# Designing a minibinder for a SUKH superfamily protein

How does a small protein grip a surface where aromatic rings lie beside polar amides and negatively charged carboxylates? Covering the rings is generally favorable, but polar groups that lose their water need new partners. This is the problem posed by a site on a SUKH superfamily protein from Chitinophaga dinghuensis, the target of an 83-residue minibinder. All structures here, and all judgments of whether binding rises, falls or holds, are computed rather than measured.

Target sequence: MKPDFNNTPFRSLQMYQRRMSETEGLSESEIIALEQEYDVKFPLVYRQFLALLGKKDGGLFHGYCMTYPAVRRNGEGALQLLKLPDGSLHPVSQELKPGYFFFAQWQGYNYWFFDCDAPEDDPLIYVLTDDNRIDPLDQTLSESITNFVG

Starting binder sequence: MIRVSASPGVPLDAVAAEDLALLNTNPEKAVQDIERAIRTALRELGVEEGTMEVEFEQRGRRRRATFVYRDGEVESRVRRLDD

Here is the predicted structure of the unmutated complex.
Amino acid sequence: MKPDFNNTPFRSLQMYQRRMSETEGLSESEIIALEQEYDVKFPLVYRQFLALLGKKDGGLFHGYCMTYPAVRRNGEGALQLLKLPDGSLHPVSQELKPGYFFFAQWQGYNYWFFDCDAPEDDPLIYVLTDDNRIDPLDQTLSESITNFVG
Amino acid sequence: MIRVSASPGVPLDAVAAEDLALLNTNPEKAVQDIERAIRTALRELGVEEGTMEVEFEQRGRRRRATFVYRDGEVESRVRRLDD
Repeated sequence: MKPDFNNTPFRSLQMYQRRMSETEGLSESEIIALEQEYDVKFPLVYRQFLALLGKKDGGLFHGYCMTYPAVRRNGEGALQLLKLPDGSLHPVSQELKPGYFFFAQWQGYNYWFFDCDAPEDDPLIYVLTDDNRIDPLDQTLSESITNFVG
Repeated sequence: MIRVSASPGVPLDAVAAEDLALLNTNPEKAVQDIERAIRTALRELGVEEGTMEVEFEQRGRRRRATFVYRDGEVESRVRRLDD
């Protein structure tokens, strides 16, 4: 079954329907279970993404880790990226807040996140990179996801 | 600096220089574009298997992208070279 992106923040993905392979979203109960596991409330746009493509993304985001269950390890990966040889975390780790959720990663070098505590339904995105920097993307979550399409 | 090597039967010019240069600034997009270029070229040539490696620099770190083509599909891995 192919998802309908019309009337969602992901409307521009509709143009890829014919080339998409299998897709699968998370159920409402699965999304709630993730929120409980991470002790966060996902912003509306991220819940919409998970419901459409959270288990299988149809091949749209080849190379990015954004689907369940693999995305569960992104937070661990981000912390591992910041680990110094002595086992302590690089000082940039002090900028990480409890509400930050690492919704995507690439090759273990780039980790994208948003703040679940931000008031916006479609929050701004930041990236953590292997040079120990956190930089804003100047993009909303829906824009960033749309831009990841390969 | 971009350095490219490939297994026998894989043409080094299968990937445009423009796509290779993108590795320095947007490796996520570059890798997607390079995979597509390799797949297209090798399918047209009738190659069944092949490998291409590209060494590049991004954010001051030397990296190697390895592209493995097999039966019409390309997989890639990027590793930092100066662990």

Each variant is built from, and compared with, the current lead, the best design up to that point.

## Arg80Val

The binder's Arg80, on strand 4, only grazes the target's Asp130. Is binding gained or reduced with Arg80Val?

Prediction: Greatly reduced. The variant cannot be placed reliably on the target, and the starting design remains the current lead. Losing a positive charge near Asp130 may matter, although so faint a contact hardly explains so large an effect.

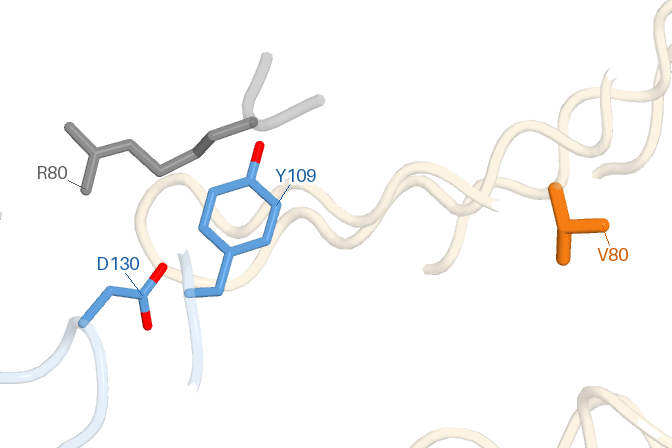
Arg80Val overlaid on the earlier design's pose, with the old side chain in gray, the new one in orange and the target's Tyr109 and Asp130 in blue. In every panel, a dashed line is a polar contact in that particular model; the description keeps to bonds found in a majority of the models.

## Glu28Leu

On binder helix 2, Glu28 rests against the target's Tyr64, Trp106 and Trp112 and hydrogen-bonds to Asn110. Would swapping the current lead for the Glu28Leu variant improve binding?

Prediction: No, it is a setback, and Glu28 stays. Leucine keeps the aromatic contacts, but its side chain cannot hydrogen-bond to Asn110. The binder's Arg59 also loses its bond to Asn110, forming salt bridges with the target's Asp131 and Asp135 while approaching the like-charged Arg133. Glutamate's polar tip seems to help organize this area.

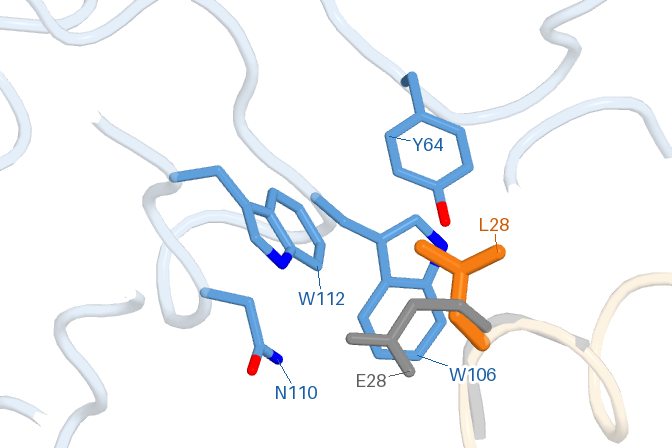
Glu28Leu with the target's Tyr64, Trp106, Asn110 and Trp112.

## Arg63Glu

Arg63, on binder strand 3, forms a salt bridge with the target's Asp130. Does Arg63Glu make this binder stickier?

Prediction: No, far less sticky. No dependable bound arrangement emerges, and the replacement is dropped. Reversing the charge probably turns attraction to Asp130 into repulsion.

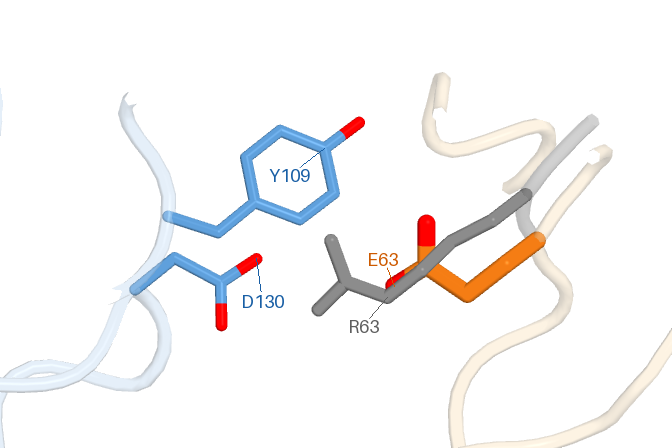
Arg63Glu with the target's Tyr109 and Asp130.

## Arg80Phe

This replacement puts an aromatic ring on binder strand 4, where Arg80 lightly brushes the target's Asp130. Does Arg80Phe raise binding?

Prediction: It doesn't; it lowers it sharply. The variant's placement is uncertain, and Arg80 stays. Since a large hydrophobic residue fares poorly just as valine does, bulk alone seems no substitute for arginine's charge and hydrogen-bonding ability.

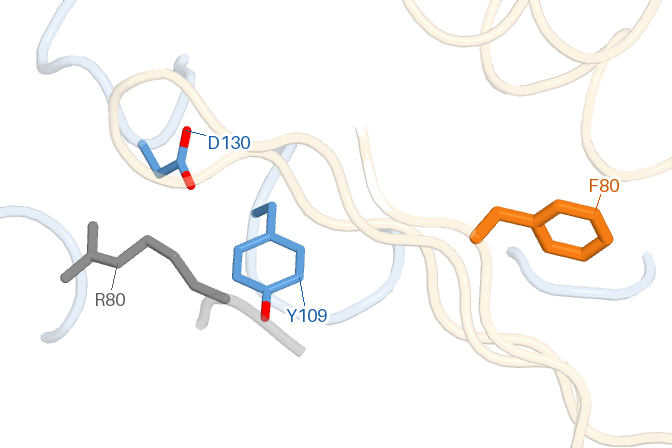
Arg80Phe overlaid on the earlier design's pose, with the target's Tyr109 and Asp130.

## Arg63Lys and Arg77Lys

The binder's Arg63 pairs with the target's Asp130, while Arg77, on binder strand 4, just reaches the target's Gln107. Is the interaction likely to be reinforced by Arg63Lys and Arg77Lys together?

Prediction: Yes, likely reinforced, and this variant becomes the current lead. Lys63 keeps the salt bridge, and Lys77 remains at the fringe of Gln107. Elsewhere, the binder's Lys29 gains a hydrogen bond to the backbone of the target's Val149, and its Arg59 settles against the target's Asp131 in a salt bridge. The shorter lysines may let other side chains fit better while preserving charge, but this variant cannot separate their contributions.

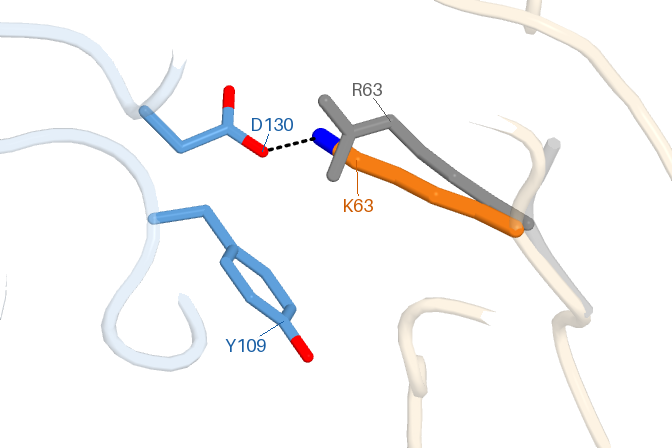
Arg63Lys with the target's Tyr109 and Asp130.

## Arg36Thr

Arg36, on binder helix 2, hydrogen-bonds to the backbone of the target's Gly150. What happens to affinity when Arg36Thr is introduced?

Prediction: Affinity holds roughly steady, and the current lead is kept. Threonine makes no lasting contact with the target. The binder's Arg59 trades its salt bridge with the target's Asp131 for a hydrogen bond to the Tyr109 backbone. Binder Arg61 gains a salt bridge with target Asp130, while binder Glu28 leaves target Trp112. Either the bond to Gly150 matters little or these shifts offset its loss.

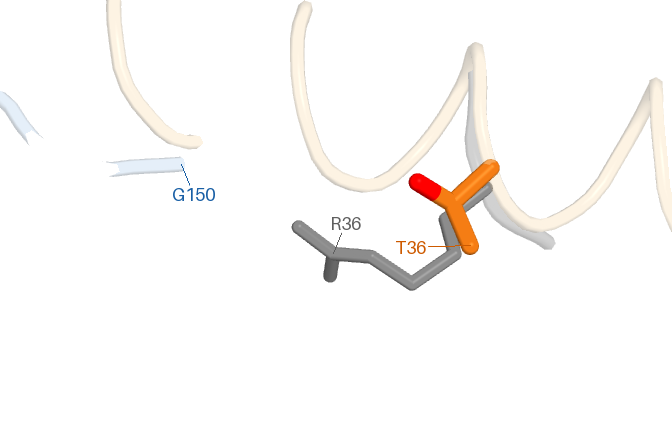
Arg36Thr with the target's Gly150.

## Arg80Phe in the lysine-bearing design

In the current lead, the binder's Arg80 now lies against the target's Tyr109, makes a backbone hydrogen bond to it and forms a salt bridge with Asp130. Is binding gained or reduced with Arg80Phe in this setting?

Prediction: Reduced, by a wide margin. No convincing complex is found, and the variant is set aside. Phenylalanine could in principle stack against tyrosine, but it cannot form a salt bridge, which again suggests that charge matters here.

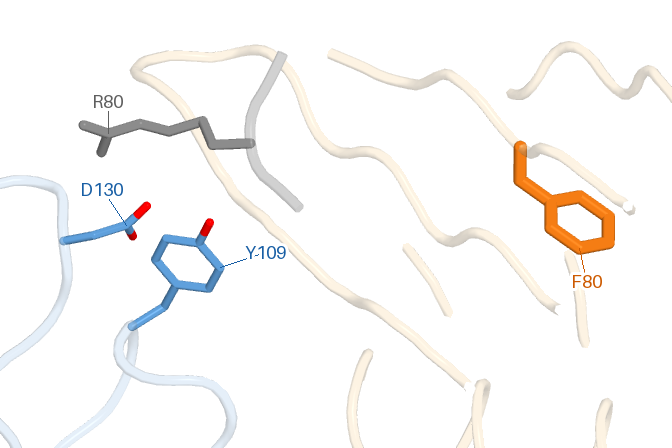
Arg80Phe superimposed on the earlier design's pose, with the target's Tyr109 and Asp130.

## Ser76Thr

Ser76, on binder strand 4, has only marginal contact with the target's Gln107. Would exchanging the current lead for the Ser76Thr variant improve binding?

Prediction: Yes, an improvement, and Thr76 is carried forward. It makes a backbone hydrogen bond to Gln107, and the binder's Arg61 comes to rest against the target's Asp130. Threonine branches at its beta carbon and favors extended strands, so it may hold the backbone in a better position for bonding.

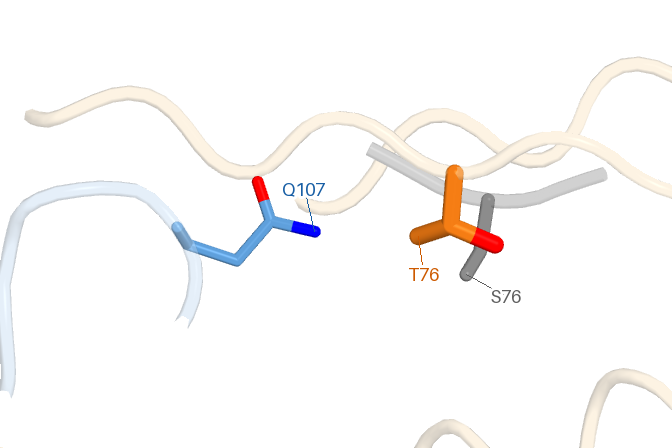
Ser76Thr with the target's Gln107.

## Gln58Asn

Gln58, on binder strand 2, skims the target's Trp106 and Asn110. Does Gln58Asn, which shortens the side chain by one carbon, make the binder stickier?

Prediction: Yes, stickier, and the variant becomes the current lead. Asn58 has no persistent contact with the target. The binder also loses the bond from Arg36 to target Gly150 and the packing of Arg61 against target Asp130. The contacts do not explain this gain.

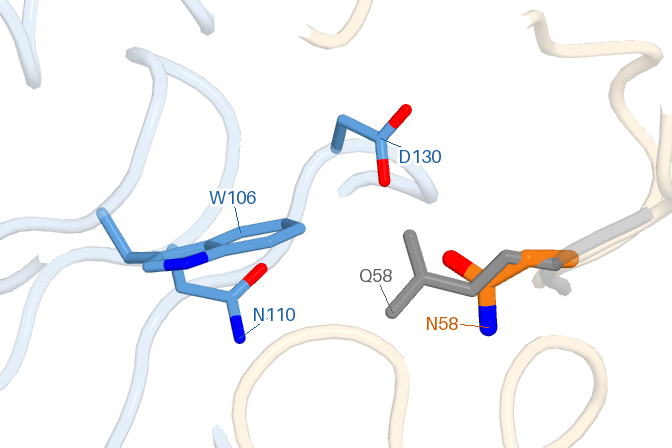
Gln58Asn with the target's Trp106, Asn110 and Asp130.

## Arg59Tyr

From a binder loop, Arg59 hydrogen-bonds to the target's Asn110, lies against Thr129 and Asp131, and now forms a salt bridge with Asp130. Does Arg59Tyr raise binding?

Prediction: It doesn't; it lowers it, so Arg59 stays. Tyrosine still meets Thr129 and Asp131, but the hydrogen bond and salt bridge disappear. This acidic target loop appears to reward a complementary charge beyond simple surface coverage.

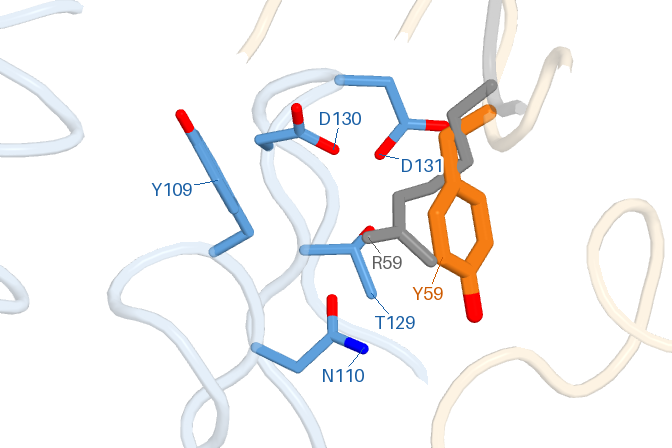
Arg59Tyr with the target's Tyr109, Asn110, Thr129, Asp130 and Asp131.

## Arg61Lys

Arg61, on binder strand 3, now makes only glancing contact with the target's Asp130. Is the interaction likely to be reinforced by Arg61Lys?

Prediction: No, likely left as is, and the replacement is not adopted. Lysine touches Asp130 just as lightly, while the binder's Lys29 picks up a hydrogen bond to the backbone of the target's Val149. Exchanging one positive residue for another at the periphery probably changes little.

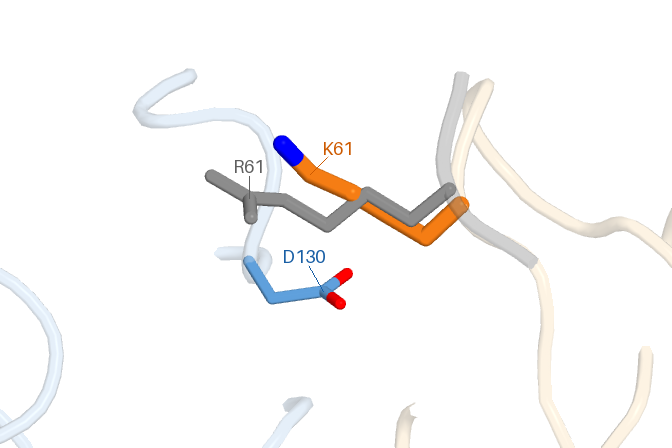
Arg61Lys with the target's Asp130.

## Lys63Phe

Lys63, on binder strand 3, holds a salt bridge with the target's Asp130. What happens to affinity when Lys63Phe is introduced?

Prediction: Affinity falls steeply, and Lys63 is retained. Phenylalanine gives up the salt bridge and leans on the target's Tyr109. Binder Arg61 pairs with Asp130 instead, and binder Val78 gains a backbone hydrogen bond to Tyr109. However, binder Arg59 loses its packing against target Asp131, and binder Arg36 approaches the target's like-charged Arg19. Taken with Arg63Glu, this suggests that position 63 needs a positive charge.

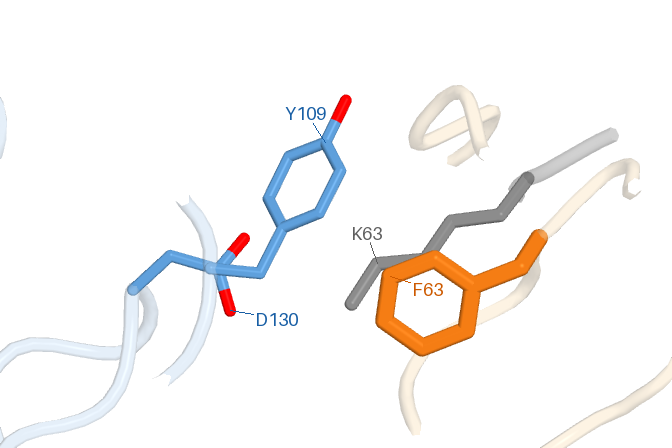
Lys63Phe with the target's Tyr109 and Asp130.

## Gln32Ser and Arg59Ala

Gln32, on binder helix 2, hydrogen-bonds to the backbones of the target's His62 and Phe148 and sits against Gly150. The binder's loop residue Arg59 engages the target's Asn110, Thr129, Asp130 and Asp131. Is binding gained or reduced with Gln32Ser and Arg59Ala together?

Prediction: Reduced, and neither replacement is kept. Ser32 scarcely reaches Gly150, and Ala59 retains only its contact with Asp131. Both side chains seem too short to reach their former polar partners, though the loss cannot be assigned to either alone.

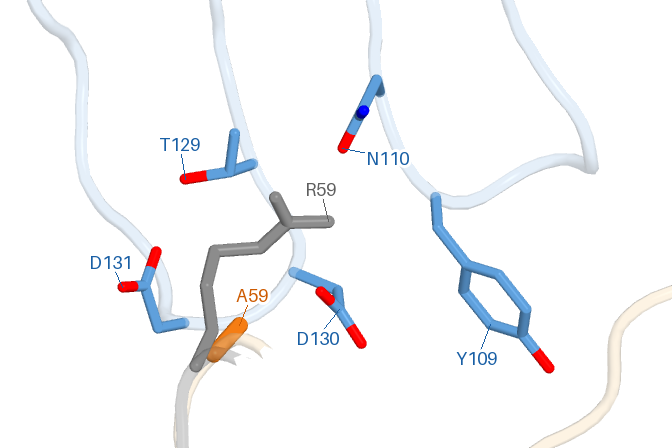
Arg59Ala with the target's Tyr109, Asn110, Thr129, Asp130 and Asp131.

## Val74Thr

Val74, on binder strand 4, brushes the target's His62. Would swapping the current lead for the Val74Thr variant, with a hydroxyl in place of a methyl, improve binding?

Prediction: No, it is a major setback, and Val74 stays. The variant has no trustworthy position on the target. The slight contact with His62 does not account for this; perhaps the polar hydroxyl disturbs the binder's own packing.

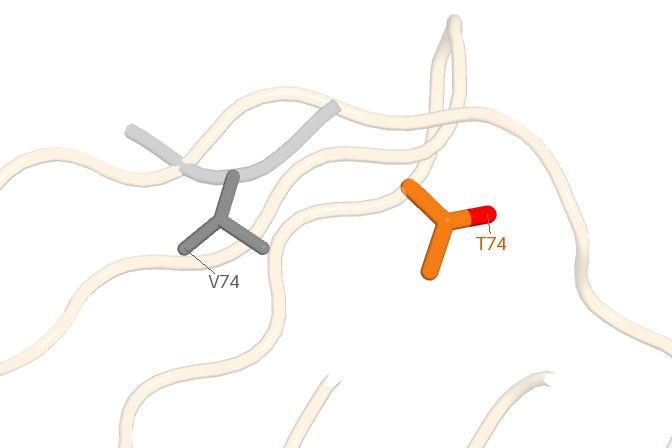
Val74Thr overlaid on the earlier design's pose, with no target residue near enough to be drawn.

## Pro27Tyr

Pro27, on binder helix 2, nestles against the target's Trp106. Does Pro27Tyr make the binder stickier?

Prediction: No, less sticky, so the current lead stands. Tyrosine keeps the Trp106 contact and hydrogen-bonds to the target's Asp130, but its neighbors change partners. Binder Glu28 bonds to target Tyr64 instead of Asn110. Binder Gln32 leaves target Phe148 and Gly150 to touch Tyr64 and bond to Trp106. The larger ring may displace a polar network worth more than the new contacts.

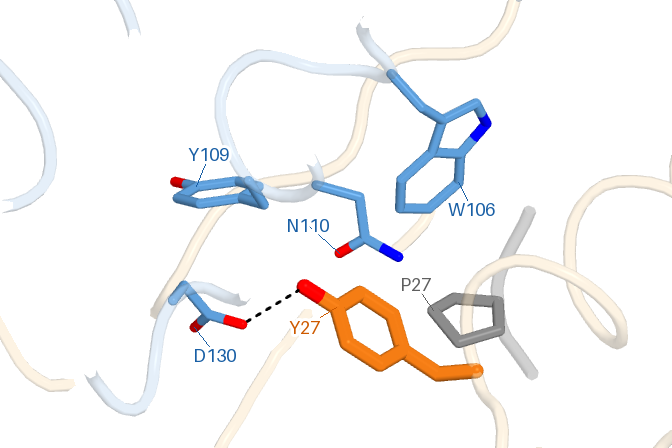
Pro27Tyr with the target's Trp106, Tyr109, Asn110 and Asp130.

## Lys77Arg

Lys77, on binder strand 4, only grazes the target's Gln107. Does Lys77Arg, which restores the starting residue, raise binding?

Prediction: It doesn't; binding is essentially flat, and Lys77 stays. Arginine makes the same faint contact. This suggests that Arg63Lys drives the gain from the earlier paired replacement, although the binder now differs at other positions too.

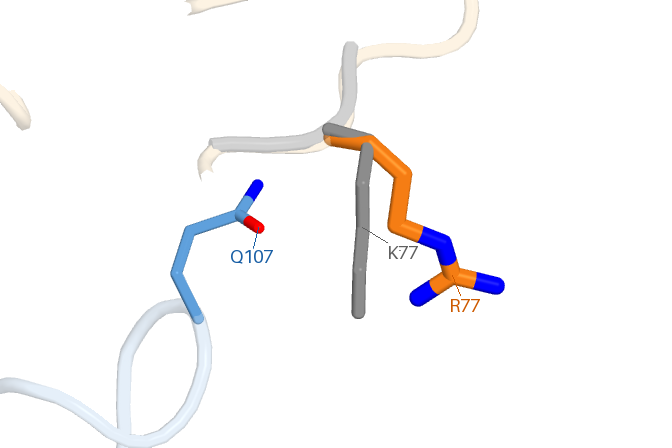
Lys77Arg with the target's Gln107.

## What does this target want from a binder?

The best design overall carries Gln58Asn, Arg63Lys, Ser76Thr and Arg77Lys. It is predicted to bind far better than the starting design, and its interface is modelled with confidence.

Final binder sequence: MIRVSASPGVPLDAVAAEDLALLNTNPEKAVQDIERAIRTALRELGVEEGTMEVEFENRGRRKRATFVYRDGEVETKVRRLDD

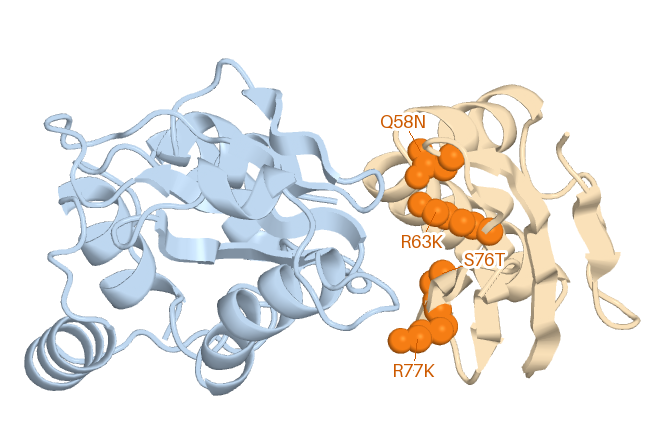
The whole final complex, with the target in pale blue, the binder in pale orange and the side chains that differ from the start as orange spheres.

The predictions favor compact nonpolar side chains around the target's Trp106, supplied by the binder's Pro27, Val31 and Val78. Alongside them, helix 2 offers polar groups with enough reach: Glu28 bonds to target Asn110, Gln32 to the target backbone at His62 and Phe148, and Glu35 to His62. The roles of Val31, Glu35 and Val78 rest on modelled contacts alone, since no variant changes them.

Facing the target's Asp130, the predictions favor positive charge from the binder's Arg59, Lys63 and Arg80. Along binder strand 4, beta-branched Thr76 and Val78 make backbone hydrogen bonds to target Gln107. Asparagine at binder position 58 and valine at 74 are also preferred, for reasons the contacts leave open, while positions 36, 61 and 77 tolerate the replacements tried.

The predictions argue against removing or reversing the positive charges around Asp130, trading Glu28's polar tip for a hydrocarbon, putting a bulky ring at binder position 27, or adding a hydroxyl at position 74.